Mutations in a nanobody designed against Single-minded 2

The target is Single-minded 2 from Hemiptera, and the sequence used here may be just one domain of the protein.

Target sequence: MFMFRASLDLKLIFLDARVSQLTGYEPQDLIEKTLYHYIHGNDIHNMRLSHHTLLLKGQVTTKYYRLLAKDGGWVWVQSYATIVHNSRSSRPHCIVSVNYVLR

Starting nanobody (VHH, 121 residues): QVQLQESGGGLVQAGGSLRLSCAASRSGVIIVIMNWYRQPPGMQRELVATIIIGGSTNYADSVKGRFTISRDRARNTVYLQMNSLKPEDTGVYYCNADIADLEIESAYDYWGQGTQVTVSS

The two are predicted to dock like this:
Amino acid sequence: MFMFRASLDLKLIFLDARVSQLTGYEPQDLIEKTLYHYIHGNDIHNMRLSHHTLLLKGQVTTKYYRLLAKDGGWVWVQSYATIVHNSRSSRPHCIVSVNYVLR
Amino acid sequence: QVQLQESGGGLVQAGGSLRLSCAASRSGVIIVIMNWYRQPPGMQRELVATIIIGGSTNYADSVKGRFTISRDRARNTVYLQMNSLKPEDTGVYYCNADIADLEIESAYDYWGQGTQVTVSS
């Protein structure tokens, strides 16, 4: 599993280093990119629904979705996401996601 | 860094009840999955109950209707209410959690040390 932070529109802010061994990307390859760029076209609709649920309810477990790996193949992922408030500043809320890559 | 601590185990008569607790050692964590496992004497560890972020639960068939997993969101604590206990429920009960640690910006799984539950006939 690996963790990421994203803005509320799923633009990636930070990823833990284990993303590299699970997907082939280094964290810096993904920073400032939208997660949607890496999601298989047939999974976009379900991801939009999960994203909507997350914004409304503050938490979501996604269905399994395909993430484009650096080698050009697909890996199956399930994400457990929540909205987090920055308790030390007036900074906007962000998304924290714990992501499970199926093998 | 983060530690899980079980409590509430002990000796109880068959038909009795116990409530187990599992608490994370500090704030700044998000529990995304919490499991209760048990290890009966001389047997392999087995999954008993699961609760995930958002509140969905799942139970082993052997405990359905008798055990209830719940969480206190404010305290980062998960409970296992065990009713109608049987001698076959005897074992060491472990909590296991997948935790997003907001201080180190990473997610890991953690195990508690275990708490003994003994159900006498």

The site is mostly a face of beta strands. It carries the target's hydrophobic M3, F14, V60, V84, V96 and V98, the tyrosines Y80 and Y100, and the polar R5, Q59, T61 and T82. Target R18 comes from a helix, and M1 and D16 from loops. In the starting design, CDR1 lies over target Y80, T82, V96, V98 and Y100, CDR2 over Q59, T61, Y80 and T82, and CDR3 reaches from Y100 across to R5, F14 and R18. Residues are numbered sequentially along each chain, without an antibody numbering scheme.

Every structure and every effect on binding described here is computed, not measured. Each trial mutates the template, meaning the best design so far, and is compared with it.

Trial 1. I30N, in CDR1, greatly reduces predicted binding. The binder's isoleucine rests against target T82 and V96, while the asparagine variant yields no reliable model of the complex. A polar amide is probably a poor substitute for a branched hydrocarbon on this largely nonpolar patch. The starting design remains the template.

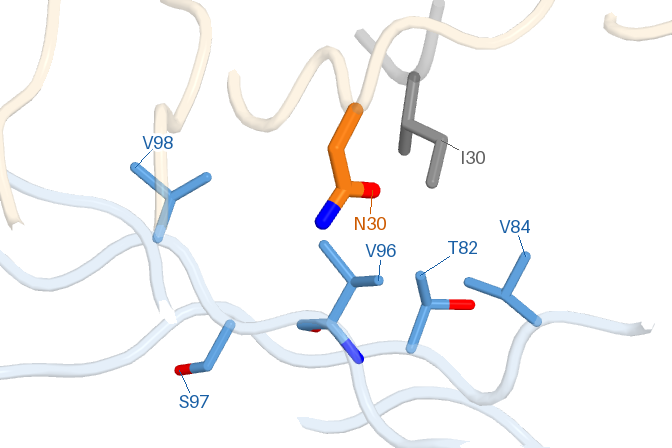
Binder I30N, laid onto the template's pose near target T82, V84, V96 and V98, with the old side chain gray, the new one orange and target residues blue. Each close-up shows one of several predicted models, with close polar atoms joined by dashes; a bond that most other predictions lack is treated as absent in the text.

Trial 2. A107V, in CDR3, is predicted to destabilize the complex severely. The binder's alanine touches target V98, and its backbone hydrogen-bonds to target R18. With valine, the nanobody cannot be placed with confidence. Since the mutation adds only two methyl groups, the likely explanation is a tight space where extra bulk disturbs the loop. Alanine stays.

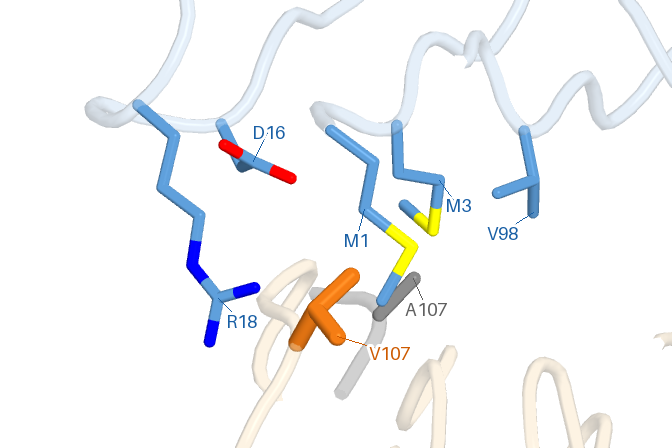
Binder A107V with target M1, M3, D16, R18 and V98.

Trial 3. A100D, also in CDR3, is expected to hurt a great deal. The binder's alanine only grazes target M3, V96 and V98, yet the aspartate variant has no dependable binding mode. All three neighbors are hydrophobic, so a carboxylate here would probably shed water without finding a partner. Even a position with little contact can be restricted by its surroundings. The mutation is dropped.

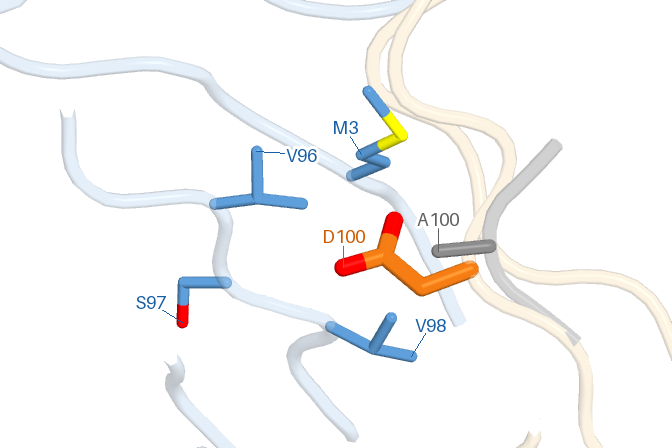
Binder A100D, laid onto the template's pose beside target M3, V96 and V98.

Trial 4. With E105N, in CDR3, predicted binding is improved. The binder's glutamate lies against target M3, R5 and F14 and forms a salt bridge with R5. Asparagine keeps the M3 and F14 contacts and hydrogen-bonds to R5 instead. Elsewhere, the backbone of binder L102 gains a hydrogen bond to R5 and binder A107 reaches target M1, while binder D98 stops packing against target Y100. The shorter, neutral side chain may let the loop settle in a way that more than repays the lost salt bridge. E105N enters the template.

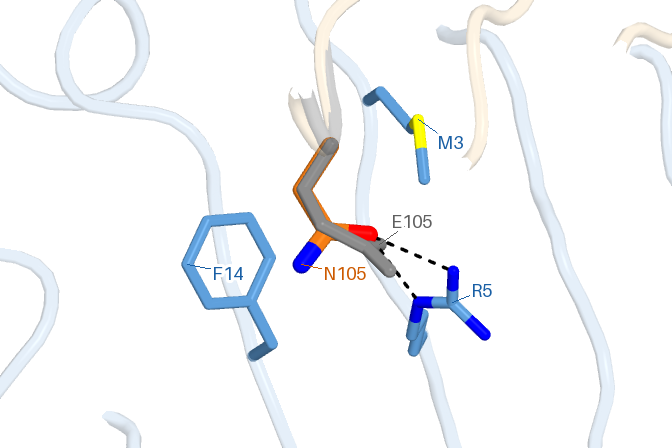
Binder E105N with target M3, R5 and F14.

Trial 5. M34A, in CDR1, is predicted to stabilize the complex. Neither the methionine nor the alanine makes lasting contact with the target, so the interface does not explain the result. An indirect effect on how CDR1 sits is possible, but that is conjecture. M34A is carried forward.

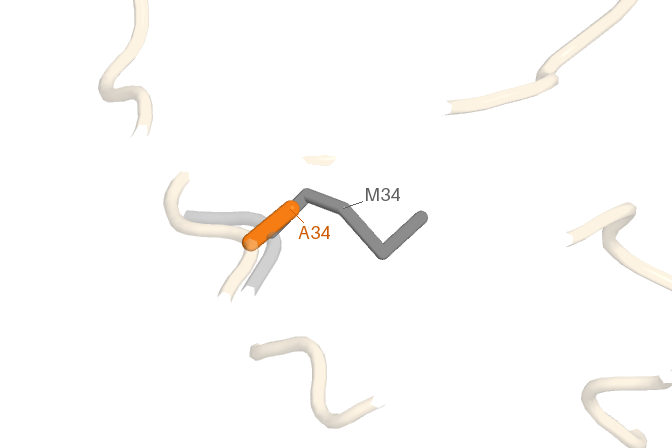
Binder M34A, with no target residue close enough to be drawn.

Trial 6. N105S, in CDR3, lowers predicted binding sharply. The binder's asparagine touches target M3 and F14 and hydrogen-bonds to target R5, whereas serine retains only the F14 contact. Serine seems too short to span the three. Taken with trial 4, this suggests that the position needs a particular reach and that shortening is no benefit in itself. The template keeps asparagine.

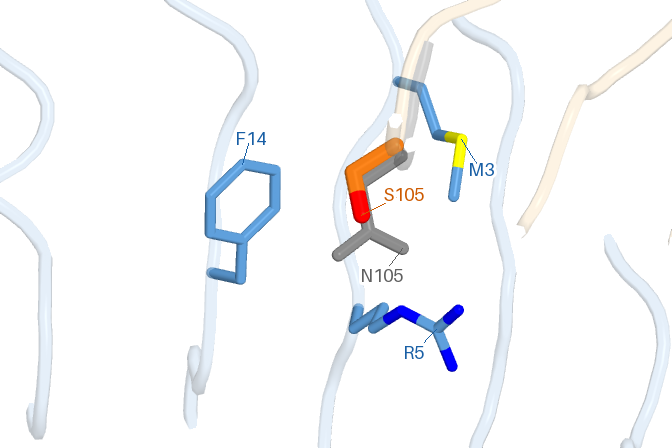
Binder N105S with target M3, R5 and F14.

Trial 7. S106E, in CDR3, is expected to hurt substantially. Serine and glutamate both merely brush target M3, D16 and R18, and the new carboxylate forms no salt bridge with R18. The neighboring binder N105 loses its contact with M3. Repulsion from D16 could be shifting the loop, although the contacts do not establish this. The mutation is not kept.

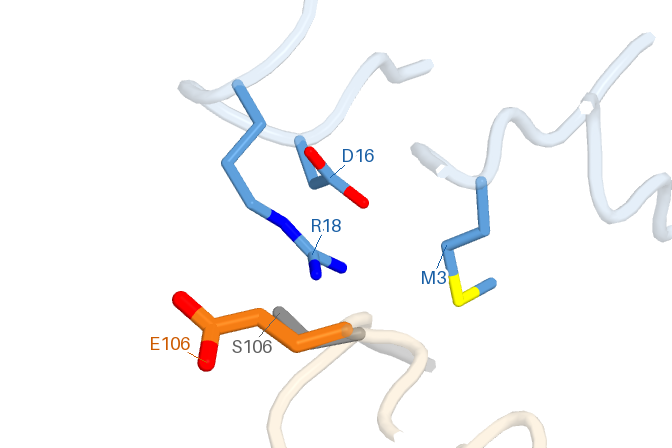
Binder S106E with target M3, D16 and R18.

Trial 8. I53R/G54S/A107V, which alters CDR2 and CDR3, strongly reduces predicted binding. In the template, binder I53 lies across target Q59, Y80 and T82, and the backbones of binder I53 and G54 hydrogen-bond to target T61 and Q59, respectively. Binder A107 touches target M1 and V98 and bonds to R18. The variant gives no trustworthy complex. A107V had the same effect alone in trial 2, so little can be concluded about the two CDR2 mutations. None of the three is retained.

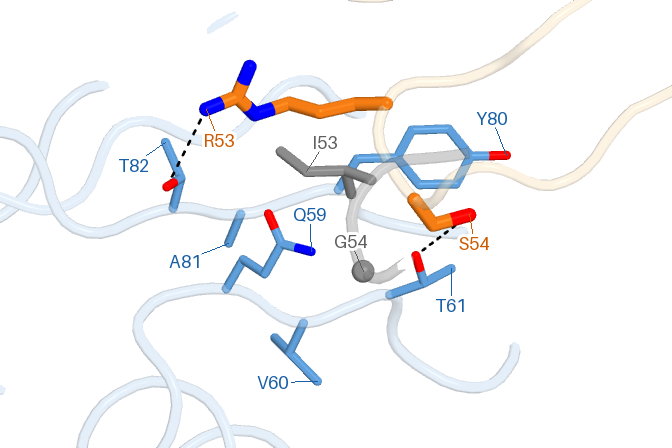
Binder I53R and G54S with target Q59, V60, T61, Y80 and T82.

Trial 9. L102Q, in CDR3, is predicted to destabilize the complex markedly. The binder's leucine packs against target V96, with its backbone bonded to target R5. Glutamine makes only glancing contact with R5, V84 and V96, and binder N105 again loses target M3. The leucine side chain probably anchors this stretch of the loop on the valine surface, which a polar group of similar size does poorly. Leucine stays.

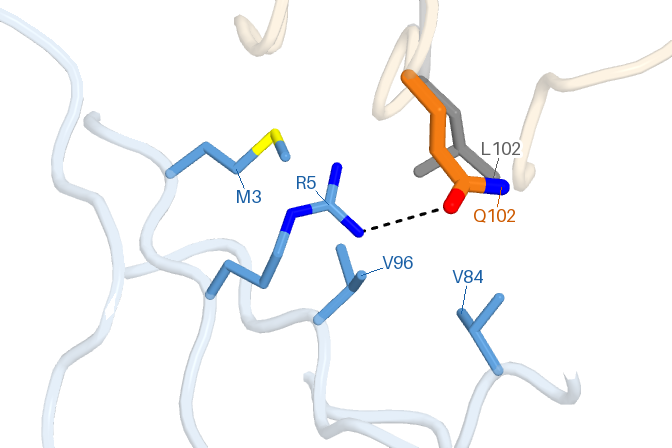
Binder L102Q with target M3, R5, V84 and V96.

Trial 10. G54T, in CDR2, is expected to help. The binder's glycine offers a backbone hydrogen bond to target Q59, and threonine replaces it with packing against Q59 and V60. Binder R73, in the framework, gains a hydrogen bond to Q59, while binder I53 loses its backbone bond to target T61. A small side chain appears to cover target surface that glycine leaves bare, and the exchange is favorable overall. G54T joins the template.

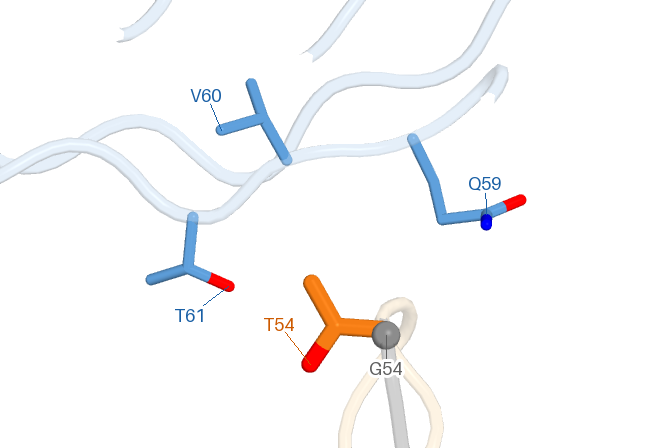
Binder G54T with target Q59, V60 and T61.

Trial 11. For L102A/S106Y/A107V, all in CDR3, predicted binding is much reduced. The mutations remove the binder leucine that rests on target V96, put a large ring beside target D16 and R18, and enlarge the alanine next to target V98. No credible docked structure results. A107V could account for this by itself, and the shares of the other two are unknown. The template is unchanged.

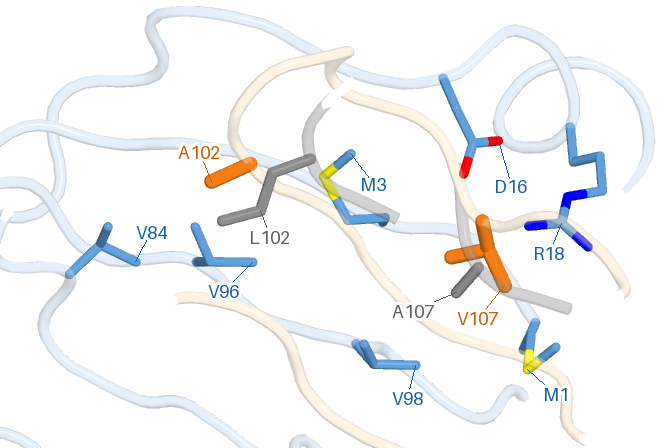
Binder A107V and L102A with target M1, M3, R18, V84, V96 and V98.

Trial 12. S106R/Y108E/D109K, in CDR3, improves predicted binding. Binder Y108 has only marginal contact with target M1 and R18 in the template, and the glutamate replacing it forms a salt bridge with R18. Binder R106 packs against R18, which serine hardly reached, though this brings two positive charges close together. Binder position 109 just skims M1 as either aspartate or lysine. The salt bridge is a plausible source of the gain and may offset the repulsion, but no variant separates the three mutations. All are carried forward.

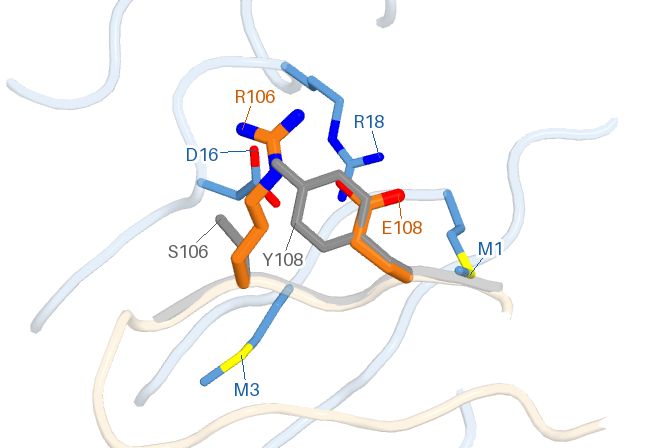
Binder S106R and Y108E with target M1, M3, D16 and R18.

Trial 13. A107D, in CDR3, is expected to hurt badly. The binder's alanine still sits against target V98 with its backbone bonded to target R18, and the aspartate variant has no convincing bound arrangement. The nearby arginine might look inviting for an acid, but the side chain at this position faces a hydrophobic residue. Aspartate probably adds both unwanted bulk and a buried charge. It is discarded.

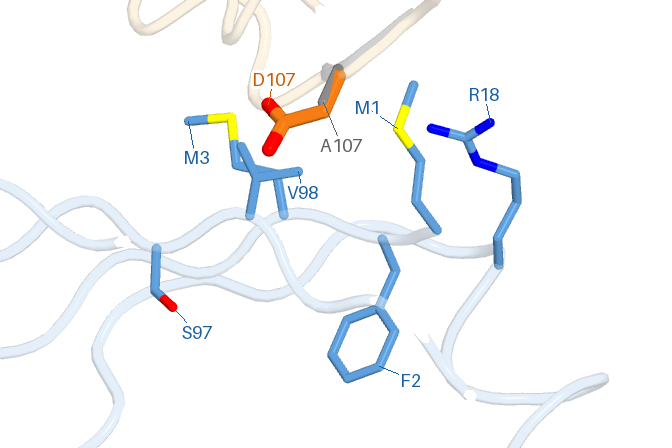
Binder A107D, laid onto the template's pose near target M1, M3, R18 and V98.

Trial 14. L102F, in CDR3, reduces predicted binding. The binder's leucine by now touches both target V84 and V96. Phenylalanine keeps these contacts and adds target M3, but the backbone hydrogen bond to target R5 disappears, and binder N105 no longer touches M3. The penalty is milder than glutamine's in trial 9, which suggests that hydrophobicity suits the position while the larger ring unsettles the loop. The template keeps leucine.

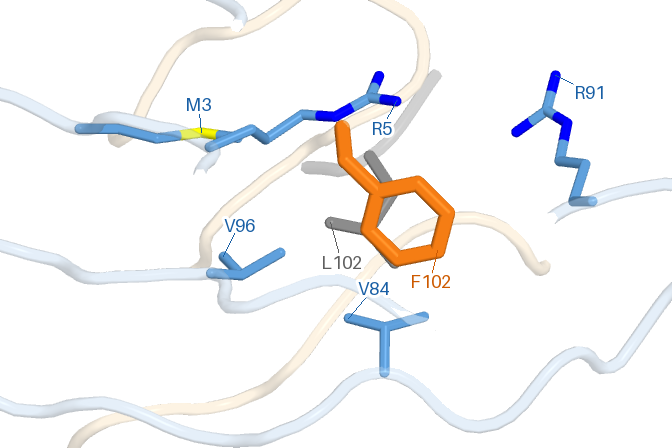
Binder L102F with target M3, R5, V84 and V96.

Trial 15. A107M, in CDR3, is predicted to destabilize the complex greatly. Methionine preserves alanine's contact with target V98 and its backbone bond to R18, and also reaches target M1 and M3. Binder K109 gains contact with M1, but binder D98 loses M1 and binder N105 loses M3. The long side chain seems to win its contacts at its neighbors' expense. As valine and aspartate also fare poorly, size is the likeliest common cause. Alanine is retained.

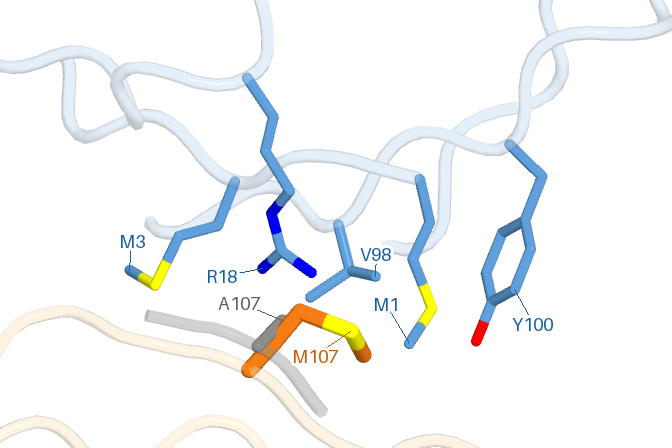
Binder A107M with target M1, M3, R18, V98 and Y100.

Trial 16. E108D, in CDR3, leaves predicted binding essentially unchanged. Either binder acid forms the salt bridge with target R18, presumably because the flexible arginine can absorb a difference of one methylene. With nothing gained, the template keeps glutamate.

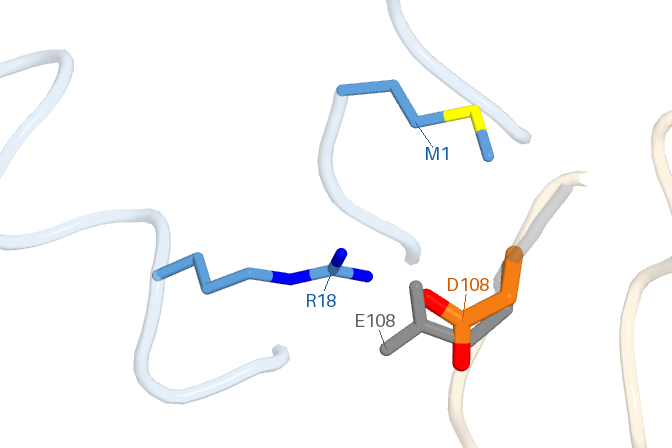
Binder E108D with target M1 and R18.

Trial 17. I53V/L102G/N105Q, spanning CDR2 and CDR3, causes a large drop in predicted binding. It trims the binder isoleucine lying on target Q59, Y80 and T82, removes the leucine side chain from target V84 and V96, and lengthens the amide that meets target M3, R5 and F14. The variant cannot be docked reliably. Losing the leucine is a reasonable suspect given trials 9 and 14, but none of these mutations is tested alone. All three are left out.

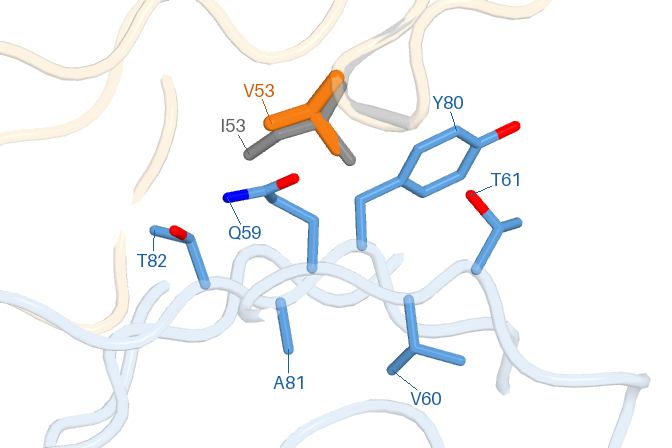
Binder I53V, laid onto the template's pose near target Q59, V60, T61, Y80 and T82.

The best design is the template from trial 12, which carries M34A/G54T/E105N/S106R/Y108E/D109K. Its predicted binding is greatly improved over the start, and its interface is modelled with confidence.

Final nanobody: QVQLQESGGGLVQAGGSLRLSCAASRSGVIIVIANWYRQPPGMQRELVATIIITGSTNYADSVKGRFTISRDRARNTVYLQMNSLKPEDTGVYYCNADIADLEINRAEKYWGQGTQVTVSS

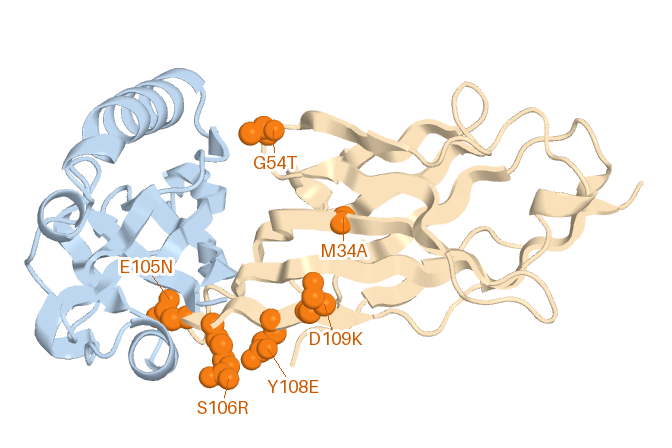
The whole final complex, with the target pale blue, the binder pale orange and the side chains that differ from the start as orange spheres.

Against this target, the predictions favor a binder that covers the strand face with well-fitted hydrophobic side chains. Binder I30 meets target T82, binder L102 meets target V84 and V96, and binder V32, I33, I52 and I53 gather around target Y80, although that last group is never tested singly. Binder D98, also untested, touches target M1 and hydrogen-bonds to target Y100. Threonine is preferred to glycine at binder position 54, beside target Q59 and V60, and alanine to methionine at position 34, for reasons the contacts leave open.

The predictions also favor specific polar partners for the target's two arginines at the site. Target R5 is best served by the neutral amide of binder N105 together with the backbone of L102. Target R18 pairs with the backbone of binder A107 and with an acid of either length at position 108, modelled alongside binder R106 and K109. The changes to avoid are polar replacements for binder I30 or L102, a ring at 102, an acid at 100 or 106, serine at 105, and side chains larger than alanine at 107. The contact between binder N105 and target M3 is worth watching, since every variant seen to lose it is predicted to bind less well.